Designing a minibinder against an SGNH hydrolase-type esterase domain

The target was an SGNH hydrolase-type esterase domain-containing protein from Bombilactobacillus.

Target sequence: MQKIILYGDDILAGFEHGKVTAQMTQRLQKAFPQTTVINRALPGHRTTDALTHVQRDVSALDPAVVVLFFGTNDILPVNEIKPGIFTNNLAHLFAALSPAQIILVSPPYIDYHKQPARSWPRQLQFELASEHMARKYQLPYINLLKAMQAQQHPQQYLQEDGLTFNARGYDFLTHLLVPLINNCLQRTPSASVLKKAPN

Starting binder sequence: EEEEDDEEEKKLKKEVKKLLKVLKKLLSSLSPTDSEGDPDFEQVREDALEQLEDFFDDDDGDDKTPDSLELLKKFLEKFVEKFGKLR

In silico complex, binder last:
């Protein structure tokens, strides 16, 4: 049974009201009932944290697909990670995750009036960095910042903290992920290599 | 062929400097009230200048790649576009 691993931080972990939840895992498992969806996302983590755990927590599980979604904590000013360092960290993560197919998700829209340490210039810098790396490595990519901003009121996806997702936000991200995951699963032939003829 | 990479980097540095000059002109033409109370205005300026400084820093080259310069160029282009609209 093919494995889909979610690797990221707060949103992908379904972190809301101080608790990790099954909000993303449950939605994706329902969409892909013939797979095993495993969530390895941890609230508060950055790509620097991800590099220390990726082998044990993700690569060792031999996933078919990894949803890679970091950035919301990488943009914080404490122990600053510059955009160039973020791209370097992503490159190391891509190498560590080979040969799994990677879907890269950009940092999301964040309400900077409620999250002033996550300013809009830093949101833009890290979205541009994610987009650059997705193009450079030819990865399936969700520009989540742009997708949310294309909506009339991107705040509709956020809890009162202006950062964590509500149910609409999880539905929206799931909607964007499903077609990409489906394409990745079709490109990961393990059983089809053994099939001779459909006759 | 080997000289091609140096020429591309030199072109990117020129473009970054040109964009920074445009940004400085835009910022100098804005009054404090023109910023529309954006709390990030000073941080955006400092972040852009810091990234340019980091690009020219003489350390062991953590992120001094063509990718880092291209990211800075793209950021400055978007930043100039945003502040051009505030006028």
């Amino acid at each position: 049974m093919q494995k889909i691993i979610l690797y990221g931080d707060d949103i992908l972990a379904g972190f809301e009201h101080g608790k990790v939840t099954a909000q993303m895992t449950q939605r994706l498992q329902k969409a892909f009932p013939q797979t095993t969806v495993i969530n390895r996302a941890l609230p508060g983590h950055r790509t620097t944290d991800a590099l220390t755990h990726v082998q044990r927590d993700v690569s060792a599980l031999d996933p078919a697909v990894v949803v890679l979604f970091f950035g919301t904590n990488d943009i914080l000013p404490v122990n600053e990670i510059k955009p160039g360092i973020f791209t370097n960290n992503l490159a190391h993560l891509f190498a560590a995750l080979s040969p799994a197919q990677i879907i890269l998700v950009s940092p999301p829209y964040i309400d900077y009036h409620k999250q002033p340490a996550r300013s809009w210039p830093r949101q833009l810098q890290f979205e541009l960095a994610s987009e650059h790396m997705a193009r450079k490595y030819q990865l399936p990519y969700i520009n989540l910042l742009k997708a949310m901003q294309a909506q009339q009121h991107p705040q509709q996806y956020l809890q009162e903290d202006g950062l964590t997702f509500n149910a609409r936000g999880y539905d929206f991200l799931t909607h964007l992920l499903v077609p990409l995951i489906n394409n990745c699963l079709q490109r990961t032939p393990s059983a089809s290599v053994l099939k001779k003829a459909p006759n | 062929e080997e000289e091609e990479d140096d020429e591309e980097e030199k072109k990117l540095k020129k473009e970054v400097k040109k964009l920074l000059k445009v940004l400085k002109k835009l910022l100098s033409s804005l009054s404090p009230t023109d910023s529309e109370g954006d709390p990030d205005f000073e941080q955006v300026r400092e972040d852009a200048l810091e990234q340019l400084e980091d690009f020219f820093d003489d350390d062991d080259g953590d992120d001094k790649t063509p990718d880092s310069l291209e990211l800075l160029k793209k950021f400055l282009e978007k930043f100039v576009e945003k502040f051009g609209k505030l006028r």

Every structure and binding outcome here is a computed prediction, with no measurement behind it.

In the first round, the binder mutations V44→M and Q51→L in helix 2, with F75→H in helix 3, probably impaired binding, as modelled. Neither the starting design nor the variant could be placed reliably on the target, so no contacts explained the difference. The starting design remained the baseline.

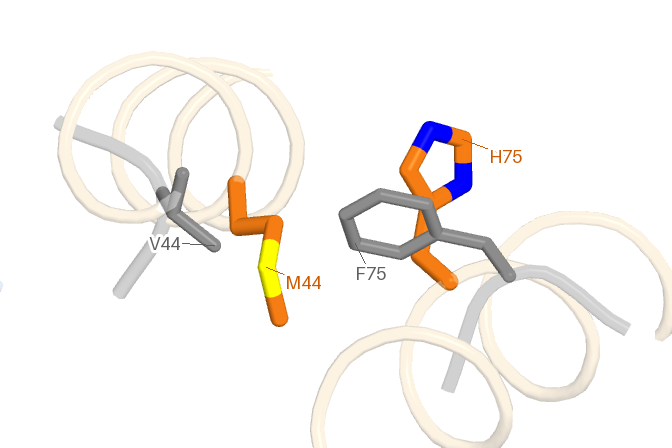
V44→M and F75→H, with no target residue near enough to draw; close-ups show old side chains in gray, new ones in orange and target residues in blue. Throughout, dashed lines are the polar contacts of just the one model drawn; the text goes by what most predictions agree on, which may be fewer bonds.

The predicted effect of D62→L and D63→E in a binder loop, with D67→I in helix 3, was negative. Two carboxylates had become hydrophobic side chains, but the binding mode remained uncertain and offered no explanation. The mutations were dropped.

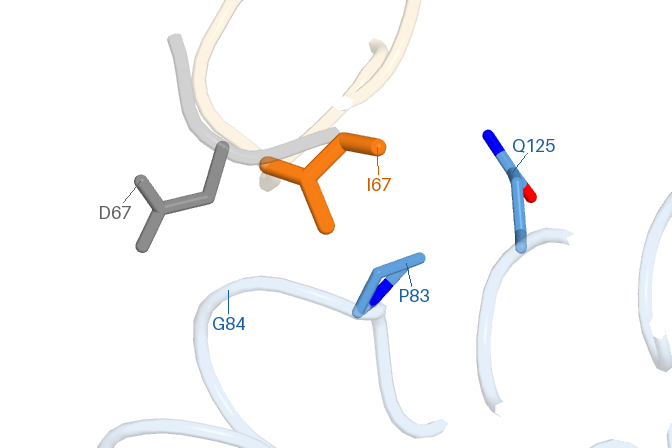
D67→I, drawn with target P83, G84 and Q125.

Q51→E alone likely disfavored complex formation, according to the prediction. It put a negative charge in place of a neutral amide on helix 2, again without a dependable pose to interpret, and was not kept.

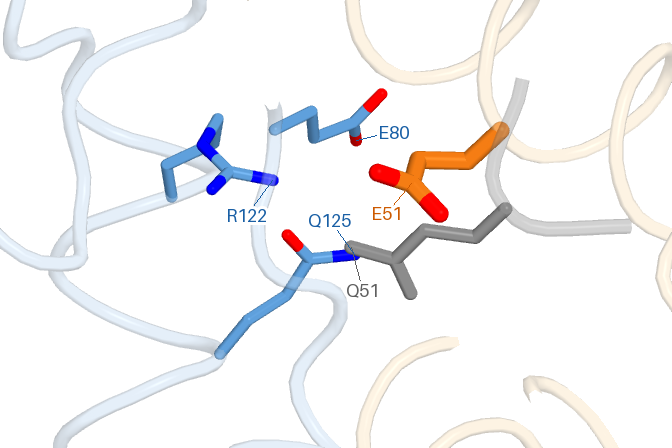
Q51→E, drawn with target E80, R122 and Q125.

Relative to the baseline, F75→Y made the design a better predicted binder. A well-defined complex emerged, with the tyrosine lying against target P121, L124, Q125 and L128. Its ring suited this largely nonpolar helical surface, and its hydroxyl may have helped fix one orientation, although no hydrogen bond from it was seen in this model. The variant became the baseline.

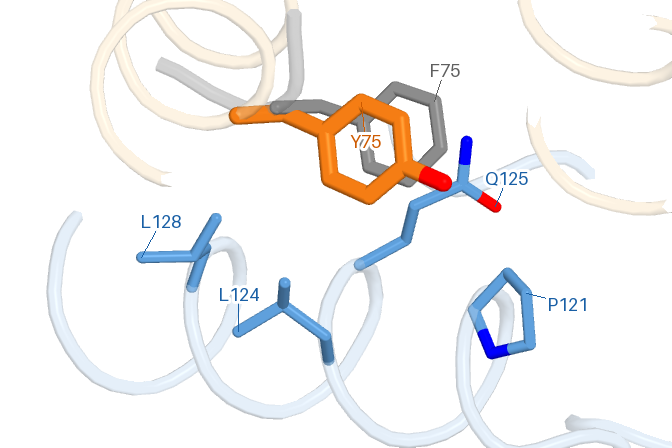
F75→Y, drawn with target P121, L124, Q125 and L128.

Binding was predicted to be severely impaired in the V44→L, Q51→E variant. Binder V44 had rested against target W120, while Q51 had only grazed target Q125. With both changed, the defined pose was lost. Q51→E had already been unfavorable alone and may have contributed, but the larger leucine could not be excluded. Both were discarded.

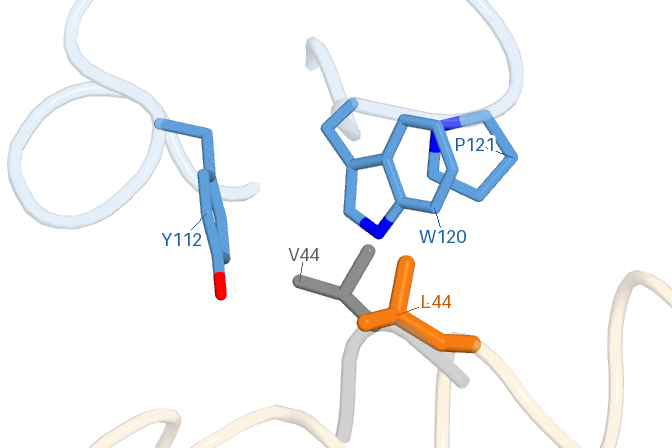
V44→L, drawn with target Y112, W120 and P121.

S68→T with F79→Y, both in helix 3, probably weakened binding greatly, as computed. Binder S68 had brushed target G84, and F79 had packed against target W120 and L124. The variant had no reliable pose. A hydroxyl pushed into that hydrophobic contact, with no partner to replace water, was a plausible cause, though it was not tested alone. The baseline stood.

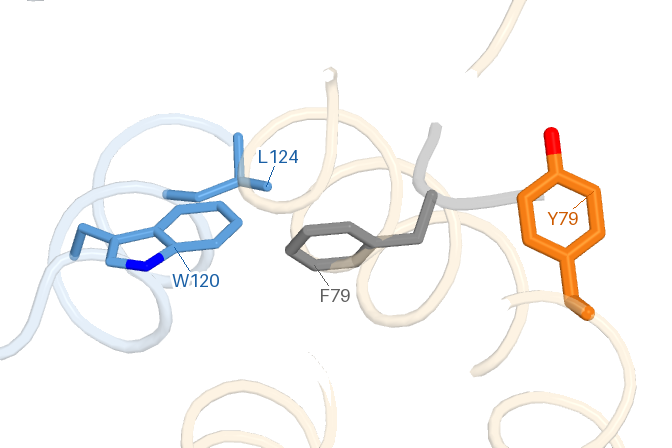
F79→Y, drawn with target W120 and L124.

The modelled effect of A48→I with L71→W was strongly negative. Binder A48 had made no lasting contact, whereas L71 had sat among target P83, A129 and H132. The complex lost its definition, perhaps because an indole was too large for a site that had held leucine, although added bulk at position 48 might also have disturbed the binder. Neither mutation was retained.

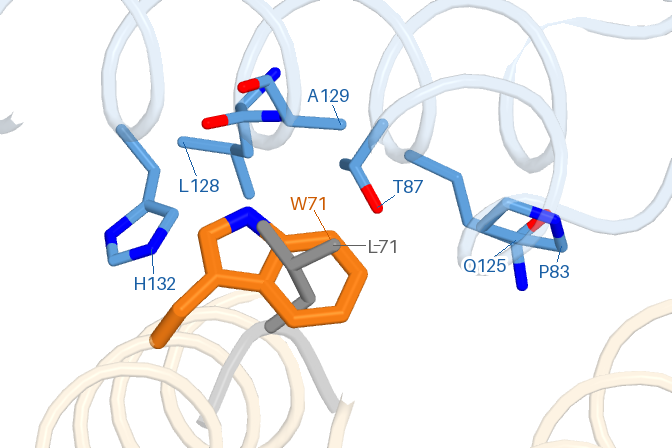
L71→W, drawn with target P83, T87, Q125, L128, A129 and H132.

S68→T, L71→I and K82→F together likely favored complex formation in the model. Binder T68 packed against target G84, which serine had only skimmed. I71 kept target A129 and H132 and exchanged P83 for L128, suggesting that a branched aliphatic group fitted the site well. Binder F82 made no steady contact, where the lysine had grazed target W120.

Elsewhere, binder D62 left target I85, took over from D63 against target K82, and formed a hydrogen bond to the backbone of target G84. Binder F79 shifted from target L124 to P121. No single mutation could be credited, and all three entered the baseline. The presence of T68 here also pointed back to F79→Y as the likelier cause of the earlier setback.

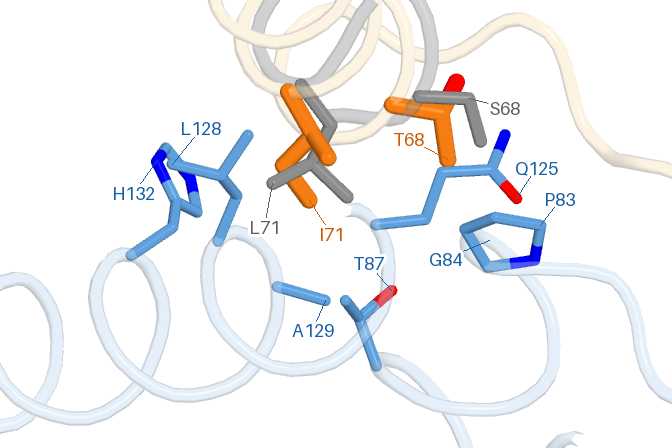
L71→I and S68→T, drawn with target P83, G84, T87, Q125, L128, A129 and H132.

Compared with that baseline, E50→Q and Y75→E made the design a far poorer predicted binder. Neutralizing binder E50 should have relieved its repulsion with nearby target E80. However, glutamate at position 75 replaced the ring that had covered target P121, L124, Q125 and L128, and no clear pose survived. Placing a charge on that nonpolar patch probably outweighed any relief. The pair was rejected.

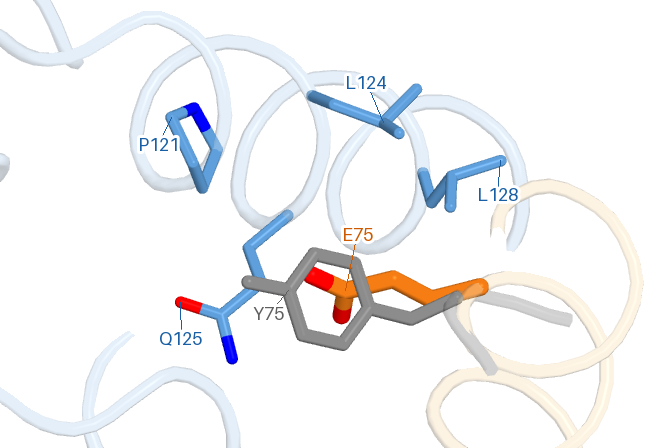
Y75→E, drawn with target P121, L124, Q125 and L128.

In predicted binding, the Q43→M variant was improved. The glutamine on helix 2 had touched only target S119, whereas methionine also reached target Y112, W120 and P121. A flexible, nonpolar side chain apparently conformed to these rings better than an amide. Binder V44 lost its contact with target P121, and binder Y75 gained a hydrogen bond to the backbone of that proline. M43 was carried forward.

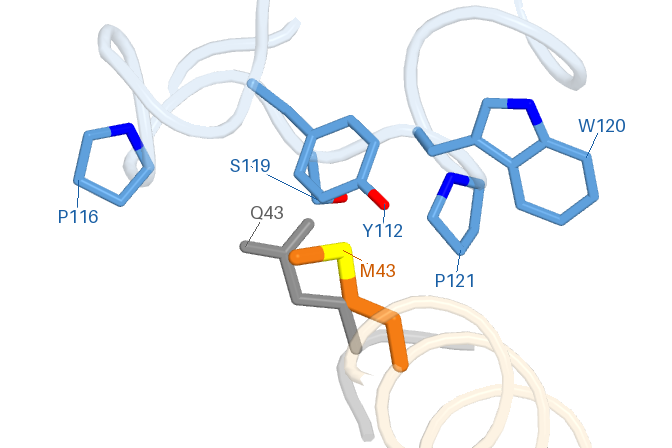
Q43→M, drawn with target Y112, P116, S119, W120 and P121.

D47→Q with D63→E probably improved binding, as modelled. Binder Q47 lay against target P121, as the aspartate had, and a neutral amide may have been cheaper to shield from water there. In the loop, E63 gave up a faint contact with target I85. Binder D40 moved its hydrogen bond from target Y112 to W120, binder F82 came to rest on W120 as well, and Y75 lost touch with target L124. The two mutations could not be separated, and both joined the baseline.

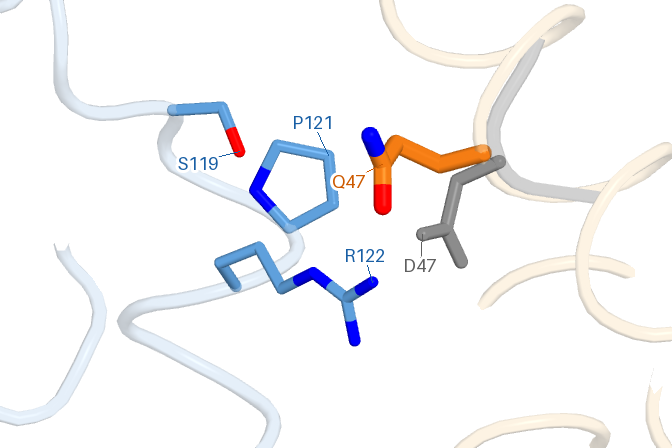
D47→Q, drawn with target S119, P121 and R122.

The computed effect of V44→L with Y75→F was negative. Binder L44 still met target W120. F75 covered target P121, Q125 and L128 and added L124, but without a hydroxyl it could not hydrogen-bond to the P121 backbone. The bond from binder D40 to target W120 disappeared too. Losing these directional contacts may have cost more than the extra packing returned, and the baseline was unchanged.

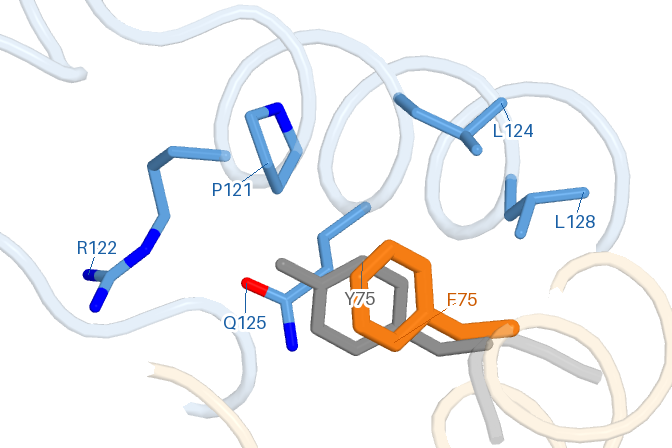
Y75→F, drawn with target P121, R122, L124, Q125 and L128.

M43→W with T68→L was predicted to disfavor complex formation strongly. Binder M43 had fitted against target S119, W120 and P121, and T68 against target G84. Both replacements were larger, and the variant had no dependable pose. Crowding at either site was a reasonable inference, since tryptophan is rigid and a contact with glycine lies close to the backbone. Both were abandoned.

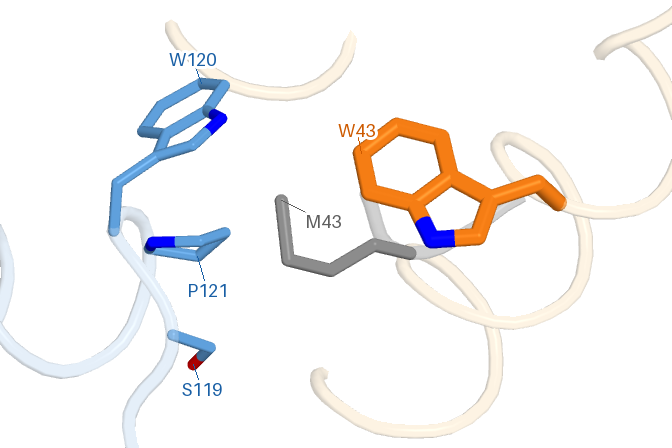
M43→W, drawn with target S119, W120 and P121.

Relative to the baseline, D62→P, E70→I and Y75→F gave a much poorer predicted binder. Binder D62 had contacted target K82 and hydrogen-bonded to the backbone of G84 and I85, while proline merely packed against I85 and may have constrained the loop. I70 touched target H132, as glutamate had. F75 again lacked the bond to target P121, and binder D40 and F82 lost their respective hydrogen bond and packing with target W120. The damage could not be apportioned, and none of the three was kept.

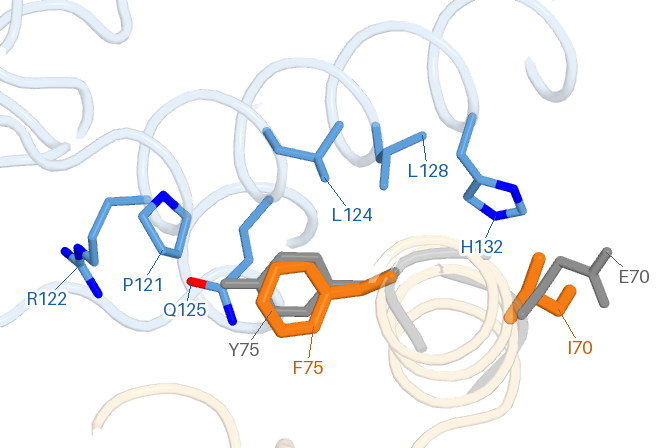
Y75→F and E70→I, drawn with target P121, R122, L124, Q125, L128 and H132.

Predicted binding was essentially unchanged in the D62→A variant. Alanine gave up all of the aspartate's contacts with target K82, G84 and I85, and binder D40 switched from target W120 back to Y112. The loop's hydrogen bonds were apparently dispensable, perhaps because water could replace them, so their loss alone was unlikely to explain the preceding round. The baseline kept D62.

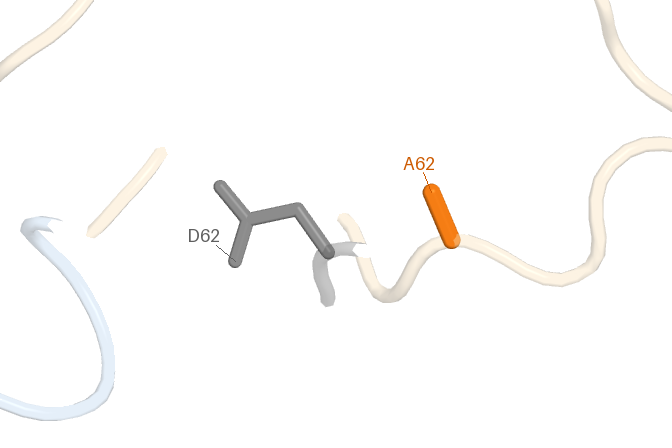
D62→A, with no target residue near enough to draw.

I71→T with Y75→V probably impaired binding severely, as computed. Binder I71 had packed against target L128, A129 and H132, and Y75 against target P121, Q125 and L128. Shrinking both, and making one polar, presumably left too little to cover this hydrophobic stretch, and the pose became uncertain. The mutations were discarded.

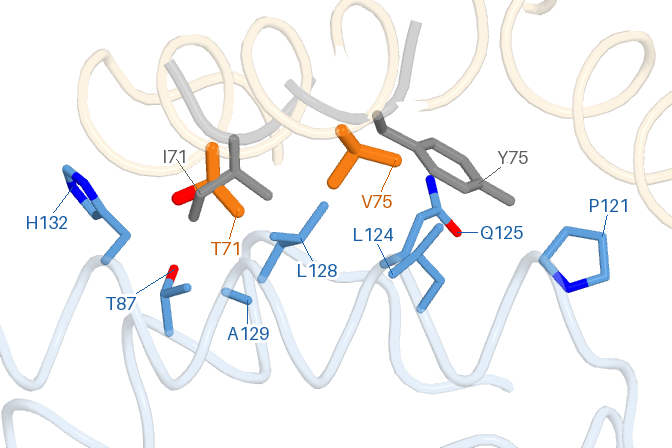
I71→T and Y75→V, drawn with target T87, P121, L124, Q125, L128, A129 and H132.

The predicted effect of D40→E with D62→A was positive. Binder E40 hydrogen-bonded to target W120, as D40 had, though without the aspartate's packing. A62 again made no steady contact, binder E63 moved against target K82, and T68 left target G84. Because D62→A alone had been neutral on the same baseline, the gain most likely came from D40→E, whose extra methylene may have let the carboxylate reach the indole more comfortably. Both were kept.

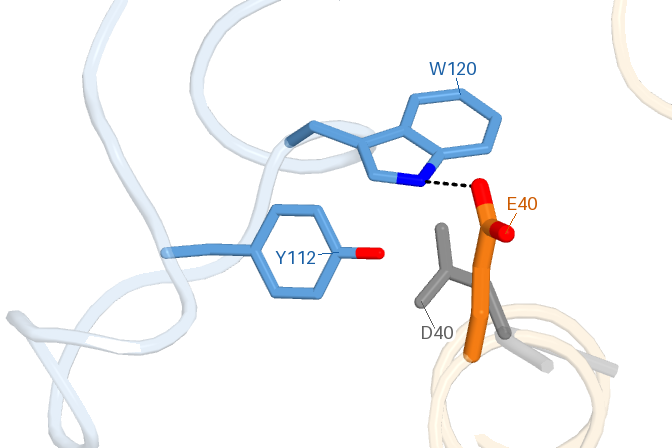
D40→E, drawn with target Y112 and W120.

This last variant was the best overall, with a confidently modelled interface and far better predicted binding than the start. It carried D40→E, Q43→M, D47→Q, D62→A, D63→E, S68→T, L71→I, F75→Y and K82→F.

Final binder sequence: EEEEDDEEEKKLKKEVKKLLKVLKKLLSSLSPTDSEGDPEFEMVREQALEQLEDFFDDDDGAEKTPDTLEILKKYLEKFVEFFGKLR

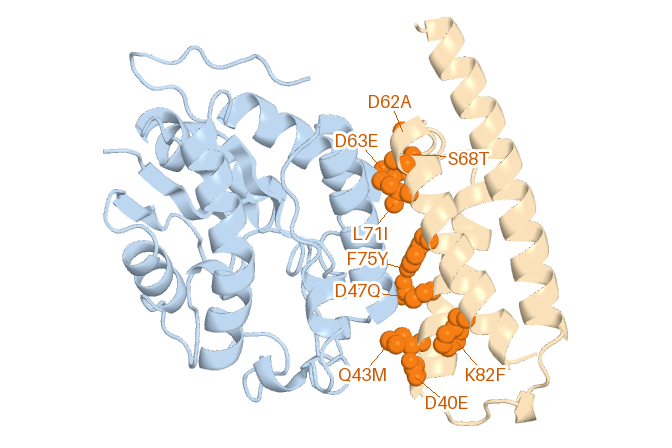
The final complex, with the target in pale blue, the binder in pale orange and the side chains that differ from the start as orange spheres.

The predictions favored a binder that covered the target's nonpolar surface from W120 and P121 through L124, L128, A129 and H132. The clearest preferences, each shown by a single mutation, were tyrosine at binder position 75, supplying a ring and a hydrogen bond to the target P121 backbone, and flexible methionine at 43, spanning target Y112 to P121. The best design also used a medium aliphatic residue at 71, valine at 44, neutral glutamine at 47, phenylalanine at 79 and 82, and glutamate at 40 to accept a hydrogen bond from target W120.

Polar residues lined the edges. Binder D54 and D60 formed salt bridges with target K82, E63 bonded to the target G84 backbone, and D67 engaged target H132 and K136, although none of these contacts was tested in isolation. Position 62 did not need its carboxylate. The predictions disfavored glutamate at 51 and, with the caution due to combined mutations, tryptophan at 43 or 71, leucine at 44 or 68, threonine at 71, tyrosine at 79, and every alternative to tyrosine tried at 75.